# Fitting a minibinder to a head-to-tail stopper

The binder covers a surface made of the target's N-terminal segment, several strands, a loop and a short helix. The target is a head-to-tail stopper from Bacillota, and the binder is a 68-residue helical protein. All structures and outcomes here are computed, with each change judged from a predicted interface rather than an experiment.

Target: MLTNASCTLYLAEKDRYRRLTAEAVHWEDTRGANVNKTGSTAVDSTTVYIPFSSLPSTALSEKVSGRDFIIRGIVEDDPETVPIRDIVAGHEAFTVTSVKKCDYGSPWMQHWEVGAK

Starting binder: DENEDKKVMKIFKLVIEYEKNKNYGDPDKFKEVIKIIESAIEEVSSPKAYEYLQELKEELKYQFEKNQ

Predicted starting complex, target first:
Amino acid sequence: MLTNASCTLYLAEKDRYRRLTAEAVHWEDTRGANVNKTGSTAVDSTTVYIPFSSLPSTALSEKVSGRDFIIRGIVEDDPETVPIRDIVAGHEAFTVTSVKKCDYGSPWMQHWEVGAK
Amino acid sequence: DENEDKKVMKIFKLVIEYEKNKNYGDPDKFKEVIKIIESAIEEVSSPKAYEYLQELKEELKYQFEKNQ
Repeated sequence: MLTNASCTLYLAEKDRYRRLTAEAVHWEDTRGANVNKTGSTAVDSTTVYIPFSSLPSTALSEKVSGRDFIIRGIVEDDPETVPIRDIVAGHEAFTVTSVKKCDYGSPWMQHWEVGAK
Repeated sequence: DENEDKKVMKIFKLVIEYEKNKNYGDPDKFKEVIKIIESAIEEVSSPKAYEYLQELKEELKYQFEKNQ
């Protein structure tokens, strides 16, 4: 796939978070509605396509807890030393809503599809 | 260029569906996908998009031939 960004995932593991980074992904935003005079766009969601060369086929689970976050770009904050709520507040973080392993077809077409909002 | 990136990703998604439906040996589906890729190759100006679409085309030809 043609990549346009990097990303950082914060994955919930019981009472801790694990940080993963992917240097080459395709980040696809879905933008909402009209901007009004009070400023805000109504709905943001994203689909992130992550080739197995950026995160291997064993890196993620398709079982979504609703406690995982994805951020466009590389975020260096270590969840062992920075509380996850501070990381999320300091960035435009999206809550992961779906993870699909696309492990069919040609090897270089194989990837993760991460839906988030 | 974001417009070319969107165009290439649209083709990537089309090829994903082609592979998911296991159309590798179907000459009509293969010709349809290849025609779309060849049209996009003529439209893109980025060397990166051009090279990617050429590699994609060659991979699909390989898979089609392999399933004959």

Each candidate modifies the current lead, initially the starting binder, and is compared with it. Changes carry forward only when the candidate becomes the lead.

## M9H, F12R, E59S

Problem: In the binder's first helix, M9 touches target H26 and Y49, and F12 touches target M1, M109 and H111. In its third, E59 meets target W108. What happens with M9H, F12R and E59S?

Solution: The candidate ranks worse, and its placement is uncertain. Making two hydrophobic side chains polar may be responsible, but the changes cannot be separated here.

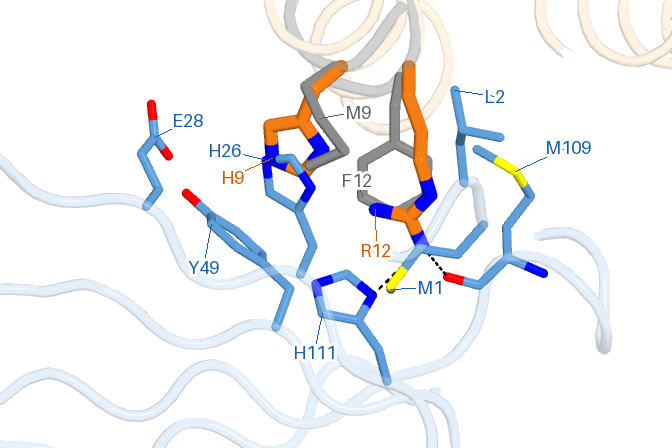
F12R and M9H near target M1, H26, Y49, M109 and H111, with old side chains gray, new ones orange and target residues blue. The close-ups each come from a single predicted structure, whose polar contacts are dashed; some don't hold up in repeat predictions, and the text doesn't count them.

## Y52M, E59D, Q63L

Problem: Along the binder's third helix, Y52 contacts target M1 and W108, E59 contacts W108, and Q63 grazes target S106. How do Y52M, E59D and Q63L fare?

Solution: Together they are predicted to be damaging. M52 meets target M1 and L2, D59 hydrogen-bonds to S106, and L63 touches target G105. Binder E19 loses its hydrogen bonds to S106, one possible cost.

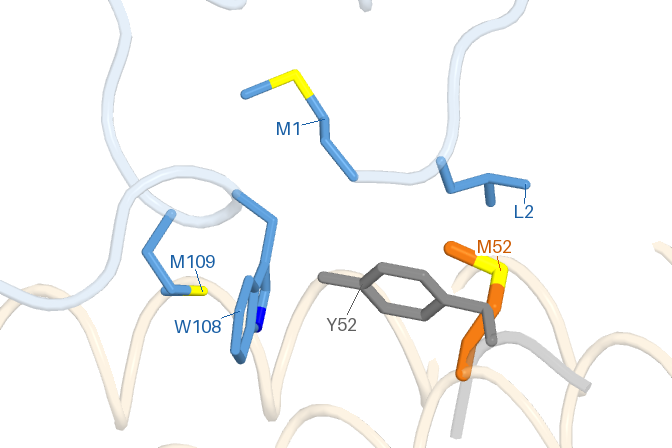
Y52M with target M1, L2 and W108.

## Y52L

Problem: Binder Y52 lies against target M1 and W108. What does Y52L do alone?

Solution: It ranks worse. Leucine only brushes target L2, and binder F12 loses target H111. The shorter side chain probably cannot span tyrosine's space.

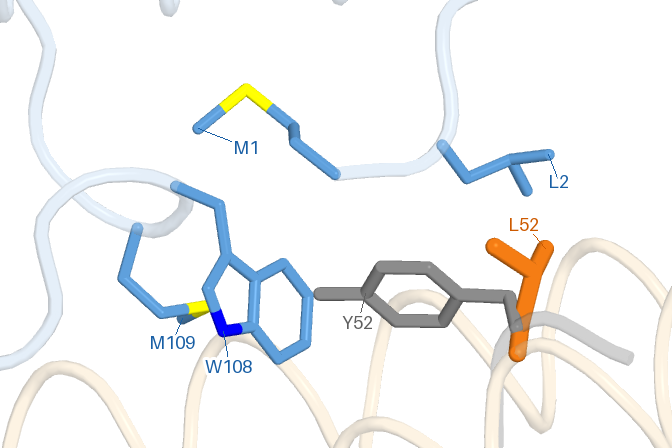
Y52L beside target M1, L2 and W108.

## D5N

Problem: Binder D5, early in the first helix, skims target L2. Does D5N matter?

Solution: The change is predicted to be tolerated, with little difference in rank. Asparagine rests against L2, and the negative charge seems dispensable.

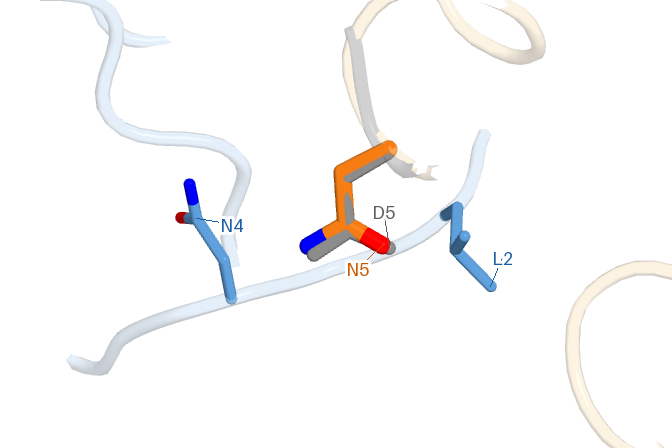
D5N near target L2 and N4.

## F12L

Problem: Binder F12 sits among target M1, M109 and H111. What follows from F12L?

Solution: The candidate ranks far worse and has no reliable docking position. Leucine is also hydrophobic, so the ring's size and flat shape probably matter.

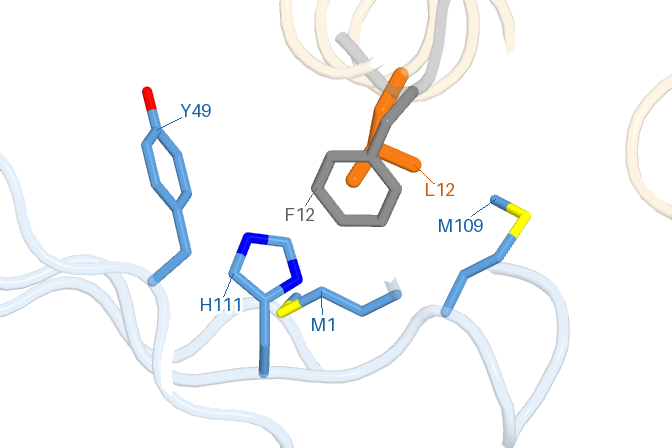
F12L among target M1, M109 and H111.

## E59S

Problem: Binder E59 leans on target W108. How does E59S fare alone?

Solution: It ranks about level. Serine keeps that contact and hydrogen-bonds to target S106 and W108. This points to M9H or F12R as the first candidate's trouble.

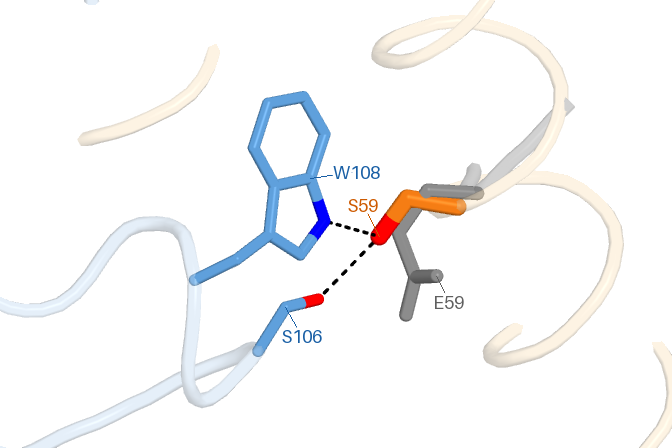
E59S with target S106 and W108.

## I16L, K48F, L56V

Problem: Binder I16, in the first helix, touches target Y104 and H111. In the third, K48 touches target L2 and L56 touches target W108. What do I16L, K48F and L56V bring?

Solution: The combination ranks worse. F48 and V56 keep their partners, while L16 trades Y104 for target M109. Binder K13 also loses target Y49. Packing may suffer, though no single change can be blamed.

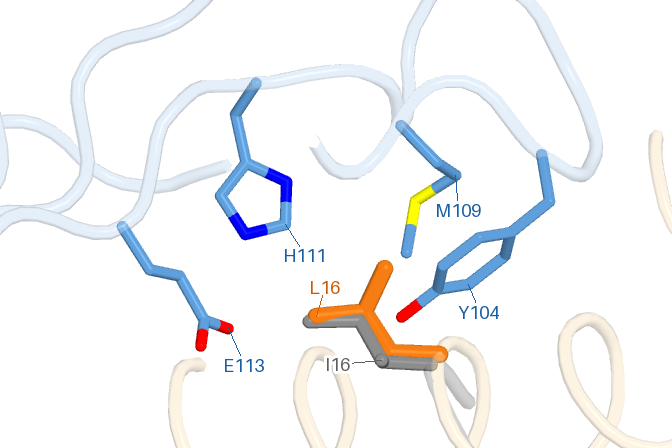
I16L near target Y104, M109 and H111.

## Q63I

Problem: Binder Q63 hardly reaches target S106. What is the effect of Q63I?

Solution: The ranking is essentially unchanged. Isoleucine is equally peripheral, so its hydrophobic surface probably finds little to cover.

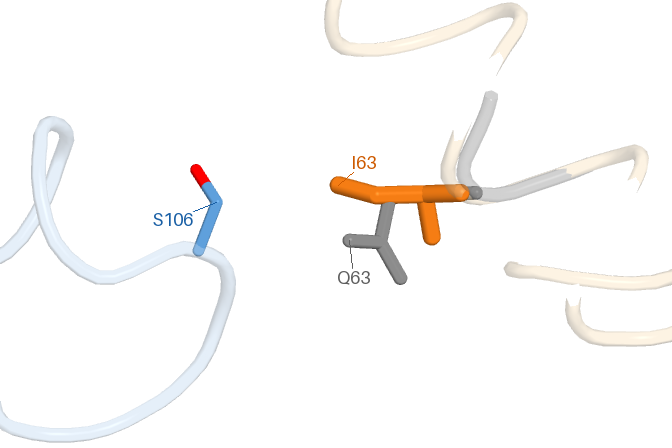
Q63I beside target S106.

## I16Y

Problem: Binder I16 rests on target Y104 and H111. How does I16Y compare?

Solution: It is predicted to be highly advantageous and becomes the current lead. Tyrosine keeps both partners, adds target C102 and M109, and hydrogen-bonds to the backbone of target D103 and Y104. A broad ring with a polar tip seems to suit this site, outweighing losses such as binder K13's salt bridge to target E28.

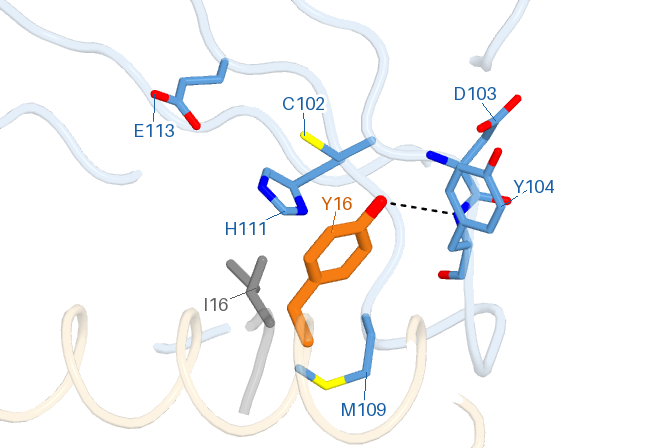
I16Y with target C102, D103, Y104, M109 and H111.

## M9E

Problem: In the current lead, M9 contacts target M1, H26 and Y49. What does M9E do?

Solution: It ranks far worse. Glutamate retains H26 and Y49 but loses M1. A charge is probably costly in this largely nonpolar spot, especially near acidic target E28.

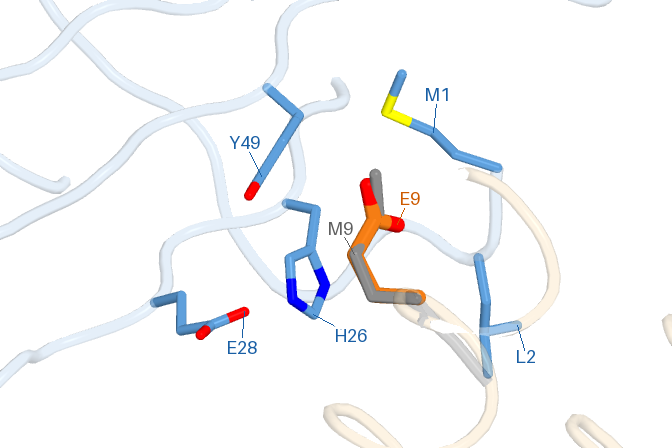
M9E near target M1, H26, E28 and Y49.

## Y16E, K20E, Y52F

Problem: Binder Y16 grips the target's C102–Y104 stretch, K20 touches Y104, and Y52 now hydrogen-bonds to the backbone of target M1. What comes of Y16E, K20E and Y52F?

Solution: The trio is predicted to be severely damaging. E16 makes only glancing contacts, and F52 keeps its packing without the hydrogen bond. E20 still touches Y104. Losing the ring at 16 is a plausible cause, though not isolated.

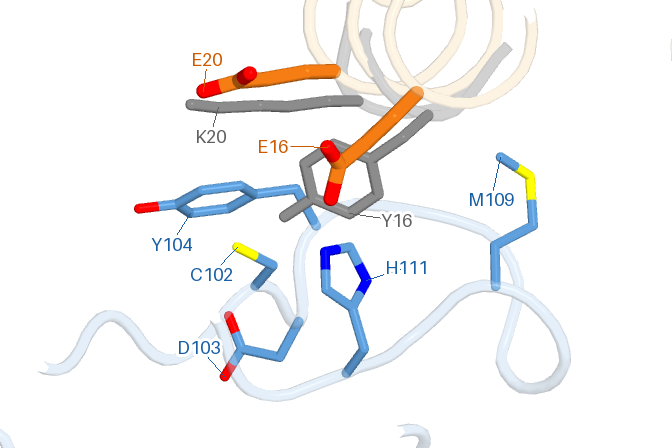
Y16E and K20E near target C102, D103 and Y104.

## D5H, F12L, E19Q

Problem: Binder D5 grazes target N4 and H26, F12 contacts target M1, M109 and H111, and first-helix E19 hydrogen-bonds to target S106. How do D5H, F12L and E19Q fare?

Solution: They rank far worse. H5 meets target L2 and Q19 preserves the hydrogen bonds, but L12 misses H111. Given its earlier result alone, F12L is the likeliest cause.

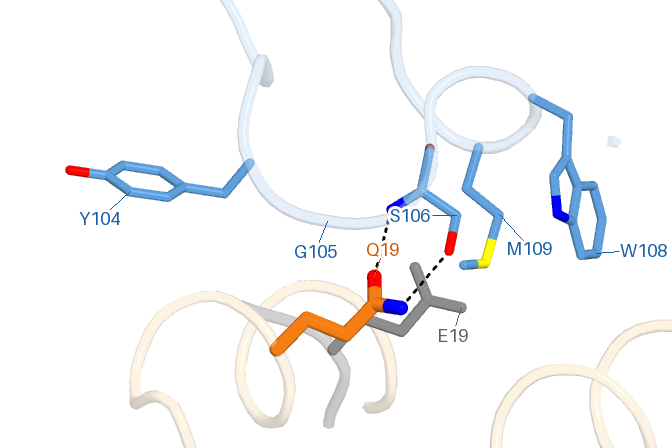
E19Q beside target G105 and S106.

## Y16Q

Problem: Binder Y16 packs against target C102, Y104, M109 and H111 while bonding to target backbone. What happens with Y16Q?

Solution: The candidate ranks far worse. Glutamine hydrogen-bonds to the backbone of Y104 and M109 but gives up C102 and H111. Hydrogen bonds apparently cannot replace the ring's packing.

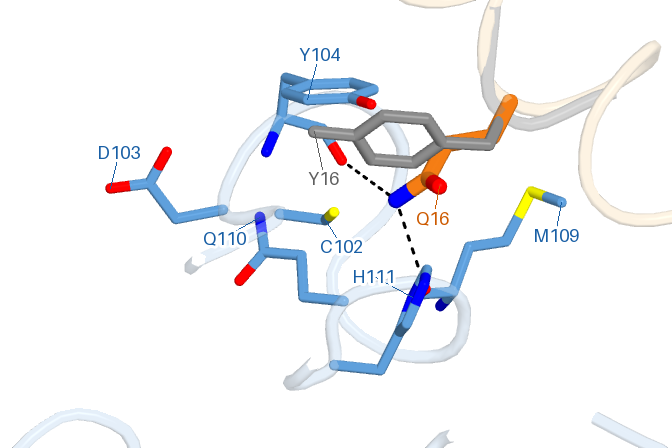
Y16Q with target C102, Y104, M109 and H111.

## F12A, Y16R, E19D

Problem: Binder F12 and Y16 share target M109 and H111, while E19 bonds to target S106. What do F12A, Y16R and E19D yield?

Solution: Heavy damage is predicted. A12 scarcely reaches M109, R16 lacks tyrosine's backbone bonds, and the shorter D19 bonds to the backbone of target G105 instead of S106. Any of these could contribute.

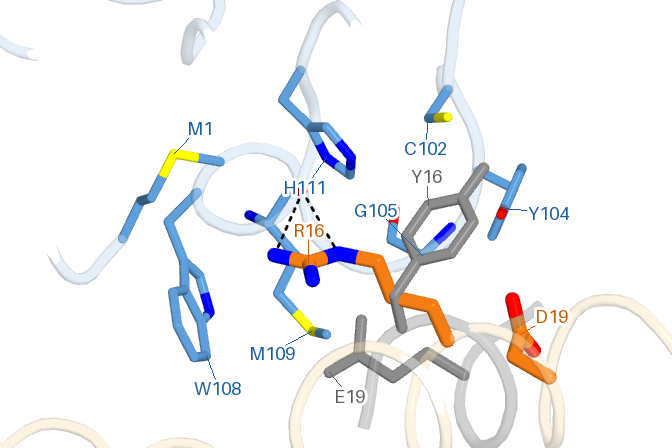
Y16R and E19D near target Y104, G105, M109 and H111.

## F12Y, E19V, E59W

Problem: Binder F12 touches target M1, M109 and H111, E19 bonds to target S106, and E59 touches target W108. What about F12Y, E19V and E59W?

Solution: This candidate ranks far worse. Y12 adds hydrogen bonds to H111 and the M109 backbone, and W59 packs against W108 and M109, but V19 cannot bond to S106. That loss, or burying a hydroxyl at 12, may outweigh the new contacts.

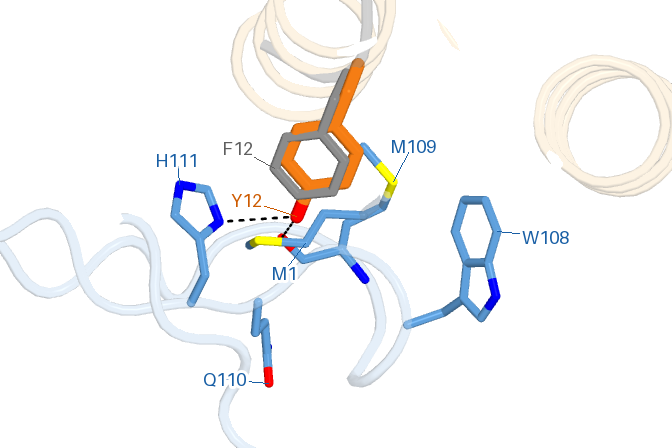
F12Y among target M1, M109 and H111.

## D5E, K6R, K10R

Problem: Early in the binder's first helix, D5 grazes target N4 and H26, K6 touches target E28, and K10 has no lasting partner. How do D5E, K6R and K10R compare?

Solution: The set ranks better and becomes the current lead. E5 hydrogen-bonds to N4, both arginines form salt bridges with E28, and R6 also bonds to the backbone of target D29. Longer reach and arginine's broad charged tip probably help, though the credit is shared.

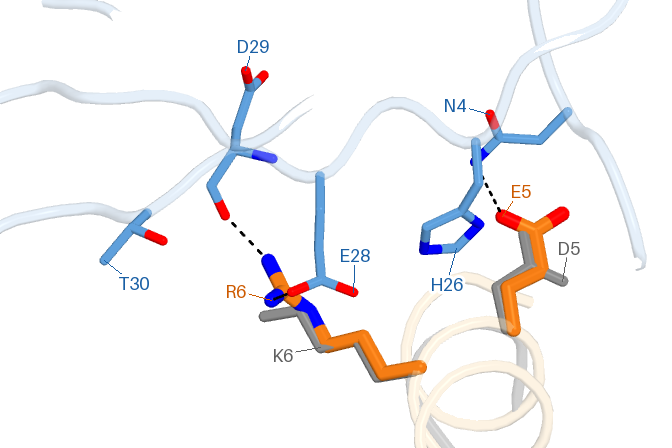
K6R and D5E with target N4, E28 and D29.

## E51D, E55K, Q63V

Problem: In the binder's third helix, E51 and E55 make no consistent target contact, and Q63 skims target S106. What do E51D, E55K and Q63V do?

Solution: They are predicted to be tolerated, with no clear gain. D51 and K55 stay clear of the target and V63 only brushes S106 and W108, which probably explains the indifference.

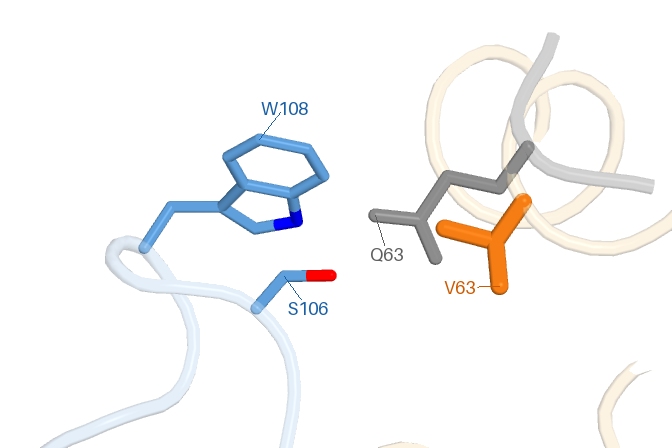
Q63V near target S106 and W108.

## K20E, V33I, L56V

Problem: Binder K20 touches target Y104, second-helix V33 has no steady target partner, and L56 now grazes target M109. How do K20E, V33I and L56V fare?

Solution: The candidate ranks worse. E20 keeps Y104, I33 stays out of the interface, V56 meets target W108, and binder E19 loses M109. These small shifts do not clearly explain the drop.

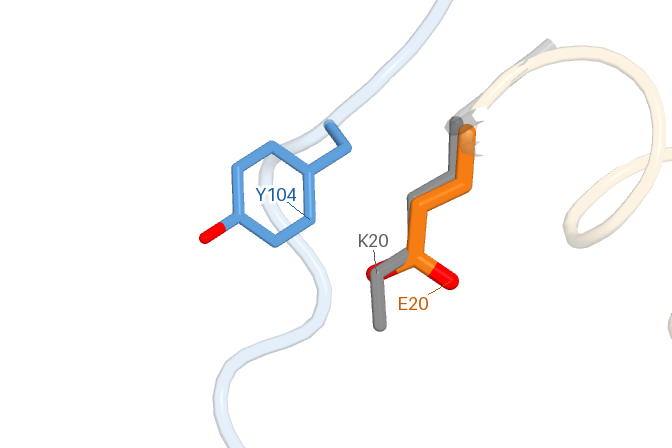
K20E beside target Y104.

## The resulting design

The best design carries I16Y, D5E, K6R and K10R. It ranks far better than the start, with a confidently predicted interface.

Final binder: DENEERKVMRIFKLVYEYEKNKNYGDPDKFKEVIKIIESAIEEVSSPKAYEYLQELKEELKYQFEKNQ

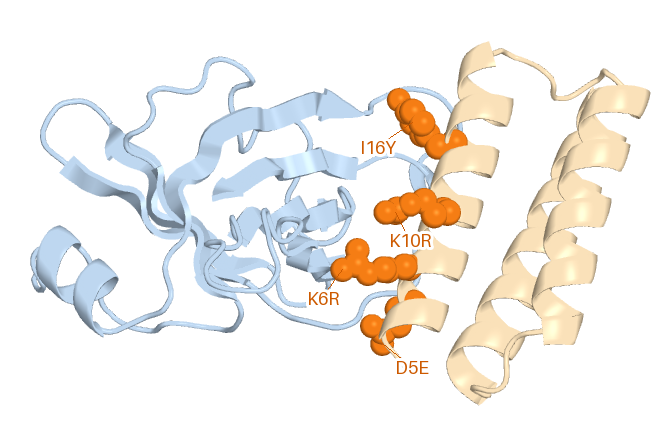
The final complex, with the target pale blue, the binder pale orange and side chains that differ from the start as orange spheres.

## What this target wants

The predictions favor a first helix with two aromatic anchors: binder F12 against target M1, M109 and H111, and binder Y16 combining broad packing with backbone hydrogen bonds at target D103 and Y104. Beside them, they favor uncharged, hydrophobic M9 over target H26 and Y49, and a polar side chain at 19 long enough to reach target S106.

At the rim, binder E5, R6 and R10 are favored as a group, facing target N4, E28 and D29. On the third helix, tyrosine at 52 suits the target's N-terminus, while 59 accepts serine and 51, 55 and 63 appear permissive.

The predictions argue against leucine at 12 or 52, glutamate at 9, and giving up the ring at 16, even for a side chain that still forms hydrogen bonds.